# Binder edits against the polyhydroxyalkanoic acid system protein (PHA_gran_rgn) from Rosistilla

Target sequence: MPKVNSQVTNTLGKEKAKEKLDYMAERMERDYGDKVKNMQRVWEEDTLTISFEAMGFKIKSLLSVSEDVVDVESQLPLAAMPFKGMVQTRMVDTLQKMLS

Starting minibinder sequence: NKKEKKAARKLDLLVMAYLIRILIADFAAQLYREKLKEGESEEEAIKEVAKILQKALDKLDEFVDKEIEEMEKEEEQ

The two are predicted to dock like this:
């Protein structure tokens, strides 16, 4: 499964960043969980996994939180790979704003 | 207080935009797959789908930027 890796600067420290990312994931689950299939939000230590199915594709993102960075690994369908750069730039920018 | 409520509104907007971009990308991937099934070359399908995806992403960017700008104006008043 194709993977896309990004890193976002964290100026909030680990605990505050985890709090905001958990809010993001909880909001996604609450507000959009019934518009996709099998939405899950799971923490393992400092790694948040968000996964769901939409329009026949499985989407999975792992966000690993450190004191000064958040590492993002997104698992995308092969059909999305030609367009990944267009989307990834915007996703990173949005996460950067959340963590600043 | 007002400052905390505005920060929460900004965060909510960013969360919404984050998810919608994922869904737009997912739709683009689906459209690409369908064009290949219809016999388009990869090059042609990518070009067509990228134009659609770009327009959708630009419109969302414009909406998010405008909403943030409006929230910042409210803070100054």
């Amino acid at each position: 499964m194709p993977k896309v890796n990004s890193q976002v600067t964290n100026t909030l420290g680990k605990e505050k960043a985890k709090e905001k990312l958990d809010y993001m994931a909880e909001r996604m689950e609450r507000d959009y969980g019934d518009k996709v299939k099998n939405m899950q939000r799971v923490w393992e230590e400092d790694t948040l996994t968000i996964s769901f199915e939409a329009m026949g594709f499985k989407i999975k993102s792992l966000l690993s939180v450190s004191e000064d960075v958040v590492d993002v690994e997104s698992q995308l369908p092969l059909a999305a790979m030609p367009f990944k750069g267009m989307v990834q730039t915007r996703m990173v920018d949005t996460l950067q704003k959340m963590l600043s | 207080n007002k400052k905390e409520k505005k920060a929460a509104r900004k965060l909510d907007l960013l969360v919404m935009a984050y998810l919608i971009r994922i869904l737009i990308a997912d739709f683009a991937a689906q459209l690409y797959r369908e064009k290949l099934k219809e016999g388009e070359s990869e090059e042609e399908a990518i070009k067509e789908v990228a134009k659609i995806l770009q327009k959708a992403l630009d419109k969302l960017d414009e909406f998010v930027d405008k909403e943030i700008e409006e929230m910042e104006k409210e803070e100054e008043q």

All structures were predicted, and each outcome came from comparing computed interface scores rather than from measurement.

## 1. I22E + L57R

I22E + L57R was far inferior by the score to the parent, here the starting design. In the parent, I22 of helix 1 lay against target F52 and M91, and L57 of helix 2 against target M86 and R90. The mutant had no reliable pose. Burying a glutamate and placing an arginine beside target R90 could each have been costly, but their effects were not separated.

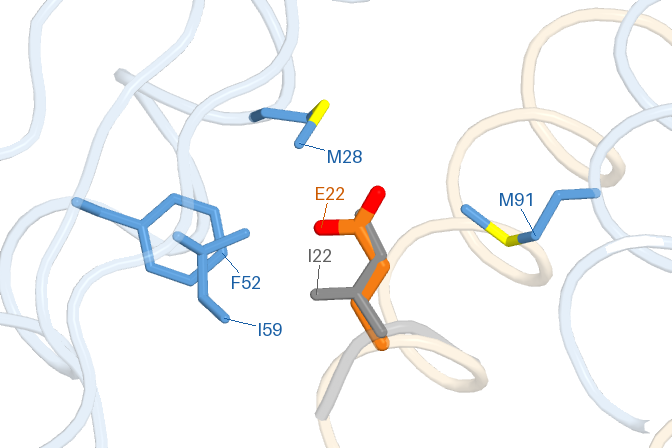
I22E is overlaid on the parent's pose near target M28, F52, I59 and M91, with the old side chain gray, the new one orange and target residues blue. The close-ups each come from a single predicted structure, whose polar contacts are dashed; the discussion ignores those that don't recur across predictions.

## 2. V49M

V49M proved far inferior by the score. The compact valine in helix 2 had rested on target F83, and the mutant could not be placed with confidence. Methionine kept the nonpolar character, so its extra length or flexibility was the likelier problem.

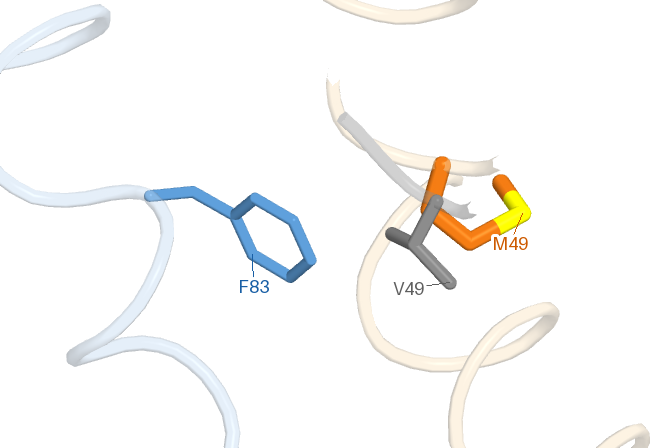
V49M is shown beside target F83.

## 3. I46A

By the score, I46A was inferior. The isoleucine in helix 2 had packed against the target's loop residue P82, whereas alanine only grazed P82 and F83. A single methyl group apparently covered too little of this nonpolar loop.

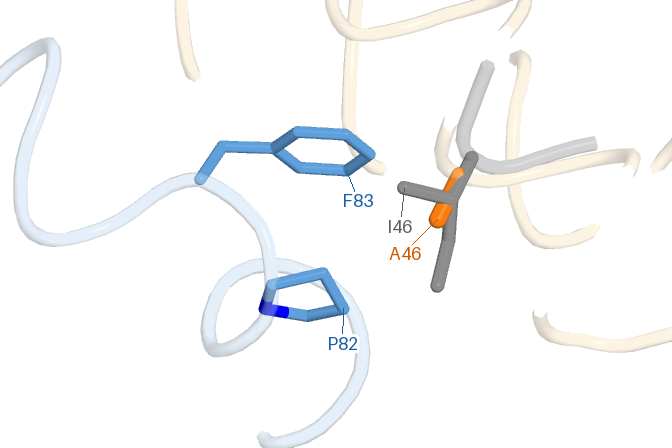
I46A is shown with target P82 and F83.

## 4. L11A

L11A gave a mutant inferior by the score. Leucine had reached from helix 1 to both target Y23 and M98. Alanine lost M98 and only brushed Y23, suggesting that a longer side chain was needed to span the two.

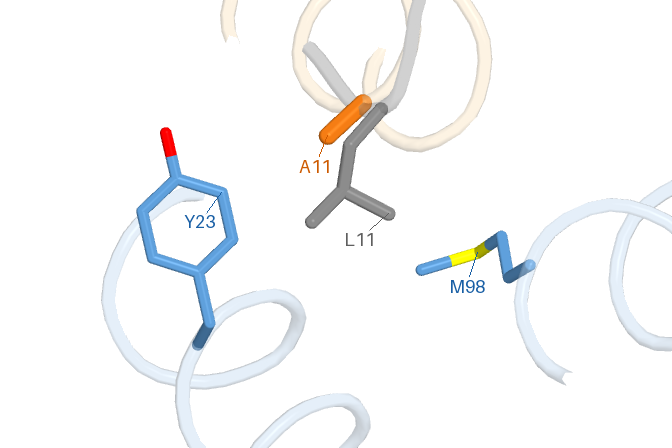
L11A is shown with target Y23 and M98.

## 5. V15I + L19D

The pair V15I + L19D was far inferior by the score and yielded no trustworthy pose. In helix 1, V15 had touched target M24 and M98, while L19 had touched target M28 and Y32. An aspartate among these largely nonpolar groups was a plausible liability, although the added bulk at position 15 could also have contributed.

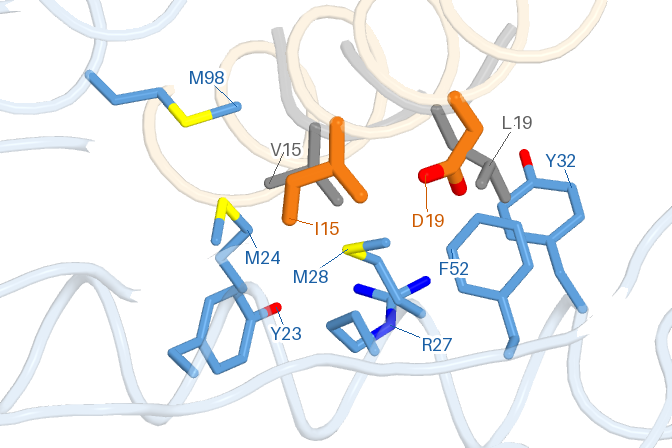
V15I + L19D is shown among target residues including M24, M28, Y32 and M98.

## 6. Y32R + R33K

Y32R + R33K came out inferior by the score. The binder's Y32, in helix 1, had covered target A79, P82 and F83, and arginine retained only F83. Lysine at position 33 still met target F57. The loss of a broad aromatic face may have mattered most, though neither edit was tested alone.

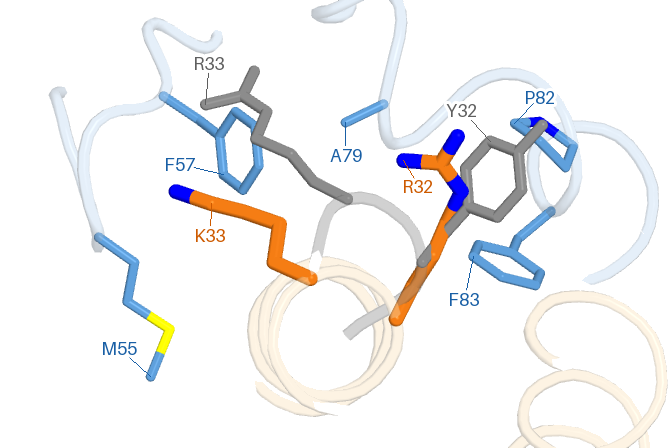
Y32R + R33K is shown near target F57, A79, P82 and F83.

## 7. V49F

With V49F, the mutant was far inferior by the score. An aromatic ring might have stacked on target F83, which the valine had touched, but no dependable pose emerged. Together with V49M, this suggested that the site had little room for larger side chains.

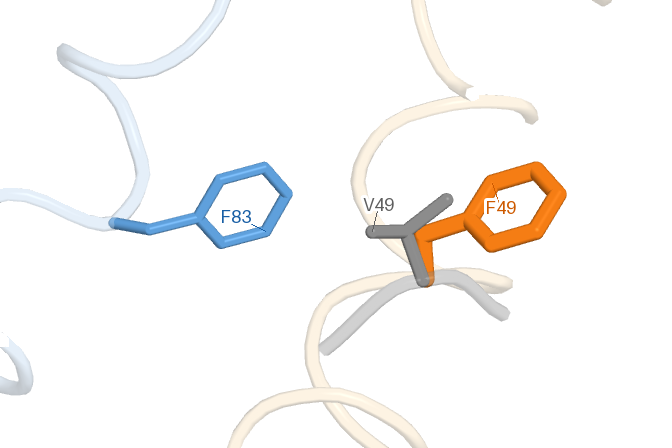
V49F is shown next to target F83.

## 8. M16Q + D61Q

M16Q + D61Q was inferior to the parent by the score. Glutamine at position 16 made fuller contact with target Y32 than methionine had. In helix 2, however, D61 had formed a salt bridge with target R90, and neutral Q61 only skimmed target R90 and K97. Losing the charge pair may have outweighed the added packing.

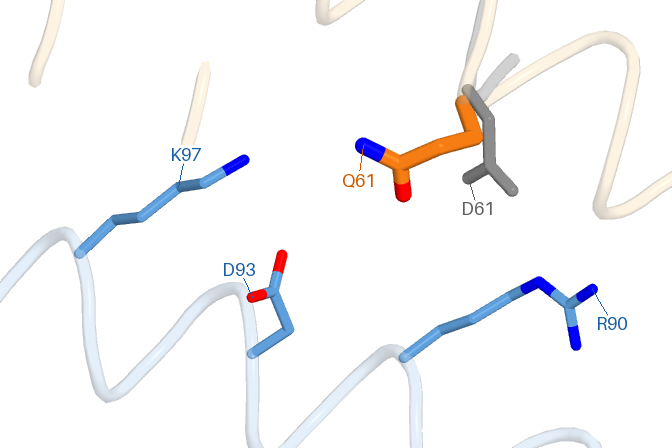
D61Q is shown with target R90, D93 and K97.

## 9. L14Y

L14Y was on a par with the parent by the score and was not retained. Tyrosine met the same target residues from helix 1 as leucine had: T94, K97 and M98. The site seemed to accommodate the ring without benefiting from it.

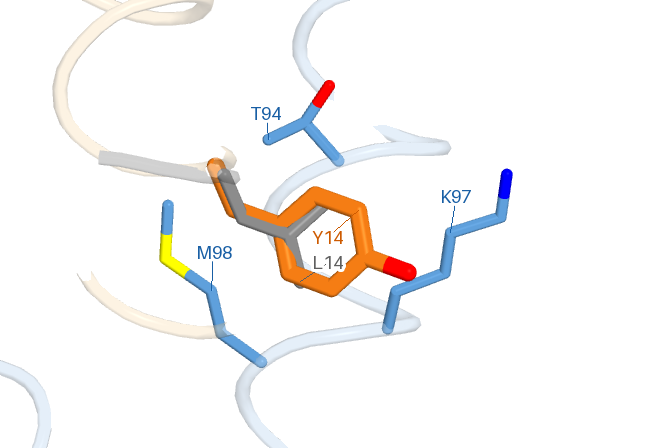
L14Y is shown against target T94, K97 and M98.

## 10. L11I + L14W

By the score, L11I + L14W was far inferior, and its pose was uncertain. L11 had contacted target Y23 and M98, and L14 target T94, K97 and M98. Tryptophan may have exceeded the space that admitted tyrosine, or isoleucine, branched closer to the backbone, may have fitted poorly at position 11.

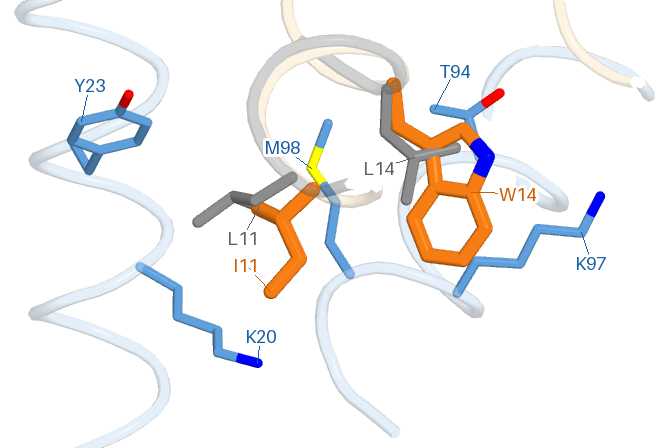
L11I + L14W is overlaid on the parent's pose near target K20, Y23, T94, K97 and M98.

## 11. R21I

R21I was superior by the score and became the parent. The arginine in helix 1 had hydrogen-bonded to target T94, but had also held its positive charge close to target R90. Isoleucine gave up the hydrogen bond while keeping the packing against target R90 and M91, and binder Y18 gained contact with target M98. Nonpolar packing without charge repulsion probably suited this site better.

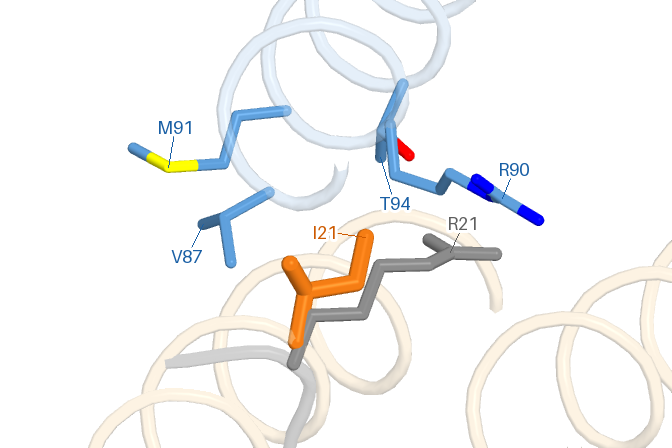
R21I is shown with target V87, R90, M91 and T94.

## 12. D12E

D12E was inferior by the score to the new parent. Aspartate in helix 1 had made both a salt bridge with target R27 and a hydrogen bond with target Y23. Glutamate kept the bridge but lost the hydrogen bond, and binder Y18 lost contact with target M24 and M98. With the charge unchanged, the extra methylene presumably disturbed the geometry.

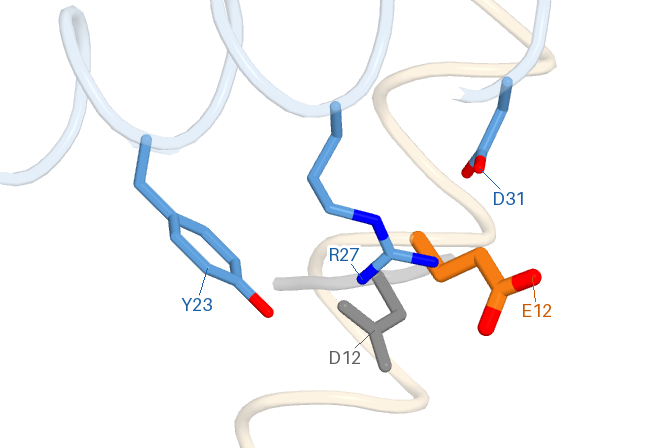
D12E is shown near target Y23, R27 and D31.

## 13. A17R + Y18L

A17R + Y18L proved superior by the score, and both helix 1 edits were carried forward. A17 had scarcely reached target T94. Arginine packed against it, hydrogen-bonded to it and formed a salt bridge with target D93, although it also approached the like charge of target K97. Leucine at position 18 kept target M24, M91, T94 and M98 but gave up M28 and L95. The gain could have come from the new polar contacts, an easier fit among the methionines, or both.

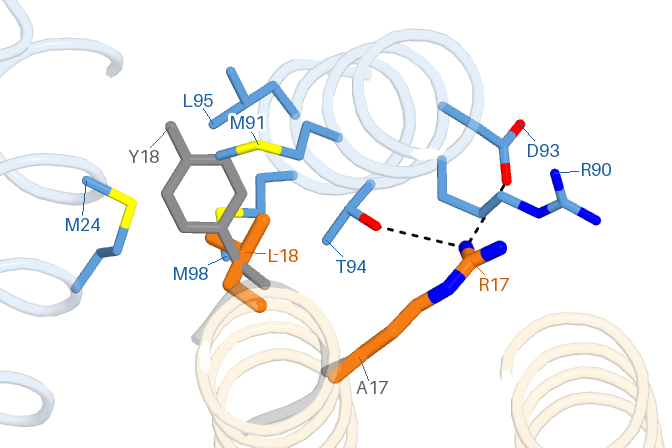
A17R + Y18L is shown among target residues including M24, M91, D93, T94 and M98.

## 14. V15T + D26A

The mutant V15T + D26A was superior by the score and replaced the parent. In helix 1, threonine kept the valine's contact with target M24 and added M28. D26 had lain against target A54, whereas alanine lightly touched target A54, M55, F57 and I59. Removing a carboxylate from this nonpolar patch may have helped, but neither edit could be credited alone. Elsewhere, binder L11 reached target K20, and binder M16 settled against target Y32.

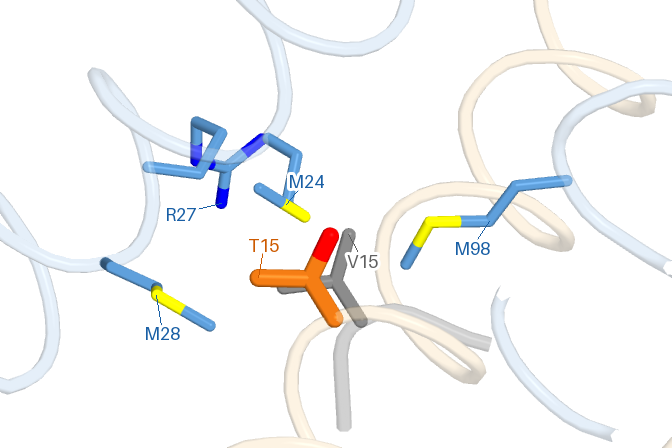
V15T is shown with target M24, R27, M28 and M98.

## 15. A29I + L53V

A29I + L53V turned out inferior by the score. Isoleucine in helix 1 met the same target residues as alanine: F57, A79 and A80. Valine in helix 2 kept target M86 but lost the leucine's contact with F83. Crowding at position 29 or insufficient reach at 53 could have explained the decline.

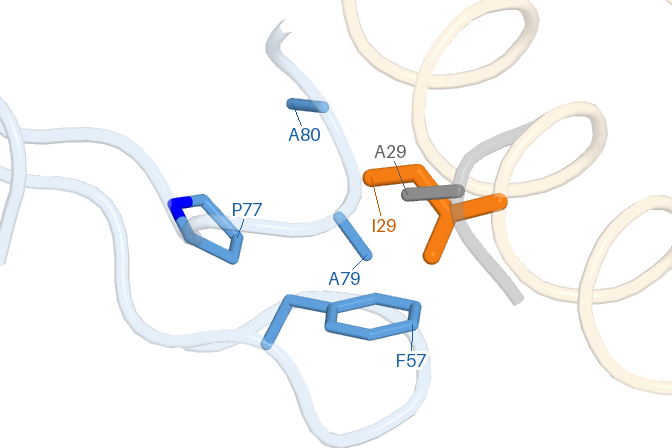
A29I is shown with target F57, P77, A79 and A80.

## 16. A50E

By the score, A50E was comparable to the parent, which therefore stood. Glutamate in helix 2 touched target F83, as alanine had, and gained no charged partner. Its carboxylate may have remained exposed to solvent.

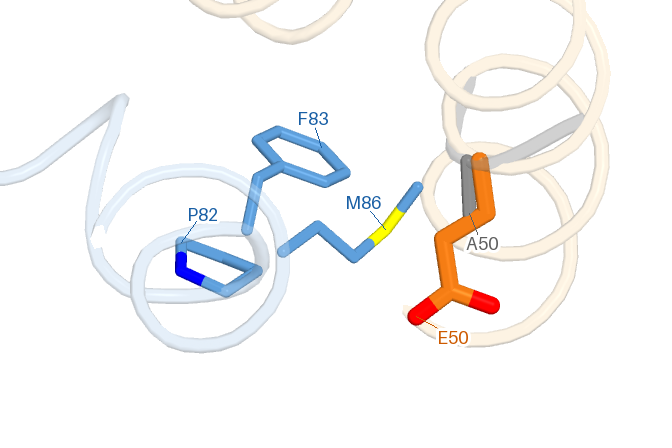
A50E is shown near target P82, F83 and M86.

## What the predictions favored

The best design overall was mutant 14, carrying V15T + A17R + Y18L + R21I + D26A. It was far superior to the start by the score, and its interface was predicted with confidence.

Final sequence: NKKEKKAARKLDLLTMRLLIIILIAAFAAQLYREKLKEGESEEEAIKEVAKILQKALDKLDEFVDKEIEEMEKEEEQ

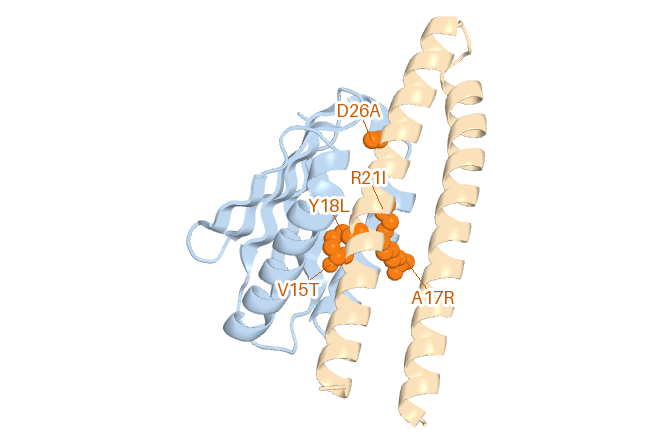
The whole final complex is shown with the target pale blue, the binder pale orange and the side chains that differ from the start as orange spheres.

The predictions favored a largely nonpolar face on helix 1. Binder L11, L14, L18, L19 and I22, together with the small T15, covered the target's methionine-rich surface and nearby aromatic rings. Small residues at binder positions 26 and 29 lay near target F57. Binder Y32, I46, V49 and L53 enclosed the target's P82 and F83 loop, where the compact valine was preferred at 49.

Charges were favored where they had partners: binder D12 with target R27 and Y23, binder R17 with target D93 and T94, and binder D58 and D61 with target R90. At binder position 21, beside that same arginine, a nonpolar side chain was preferred to a positive one.

The predictions argued against trimming binder positions 11 or 46 to alanine, enlarging 49 or lengthening the acid at 12. Less directly, since the edits came in pairs, they disfavored charges at 19, 22, 32 and 57, and the loss of the charge at 61.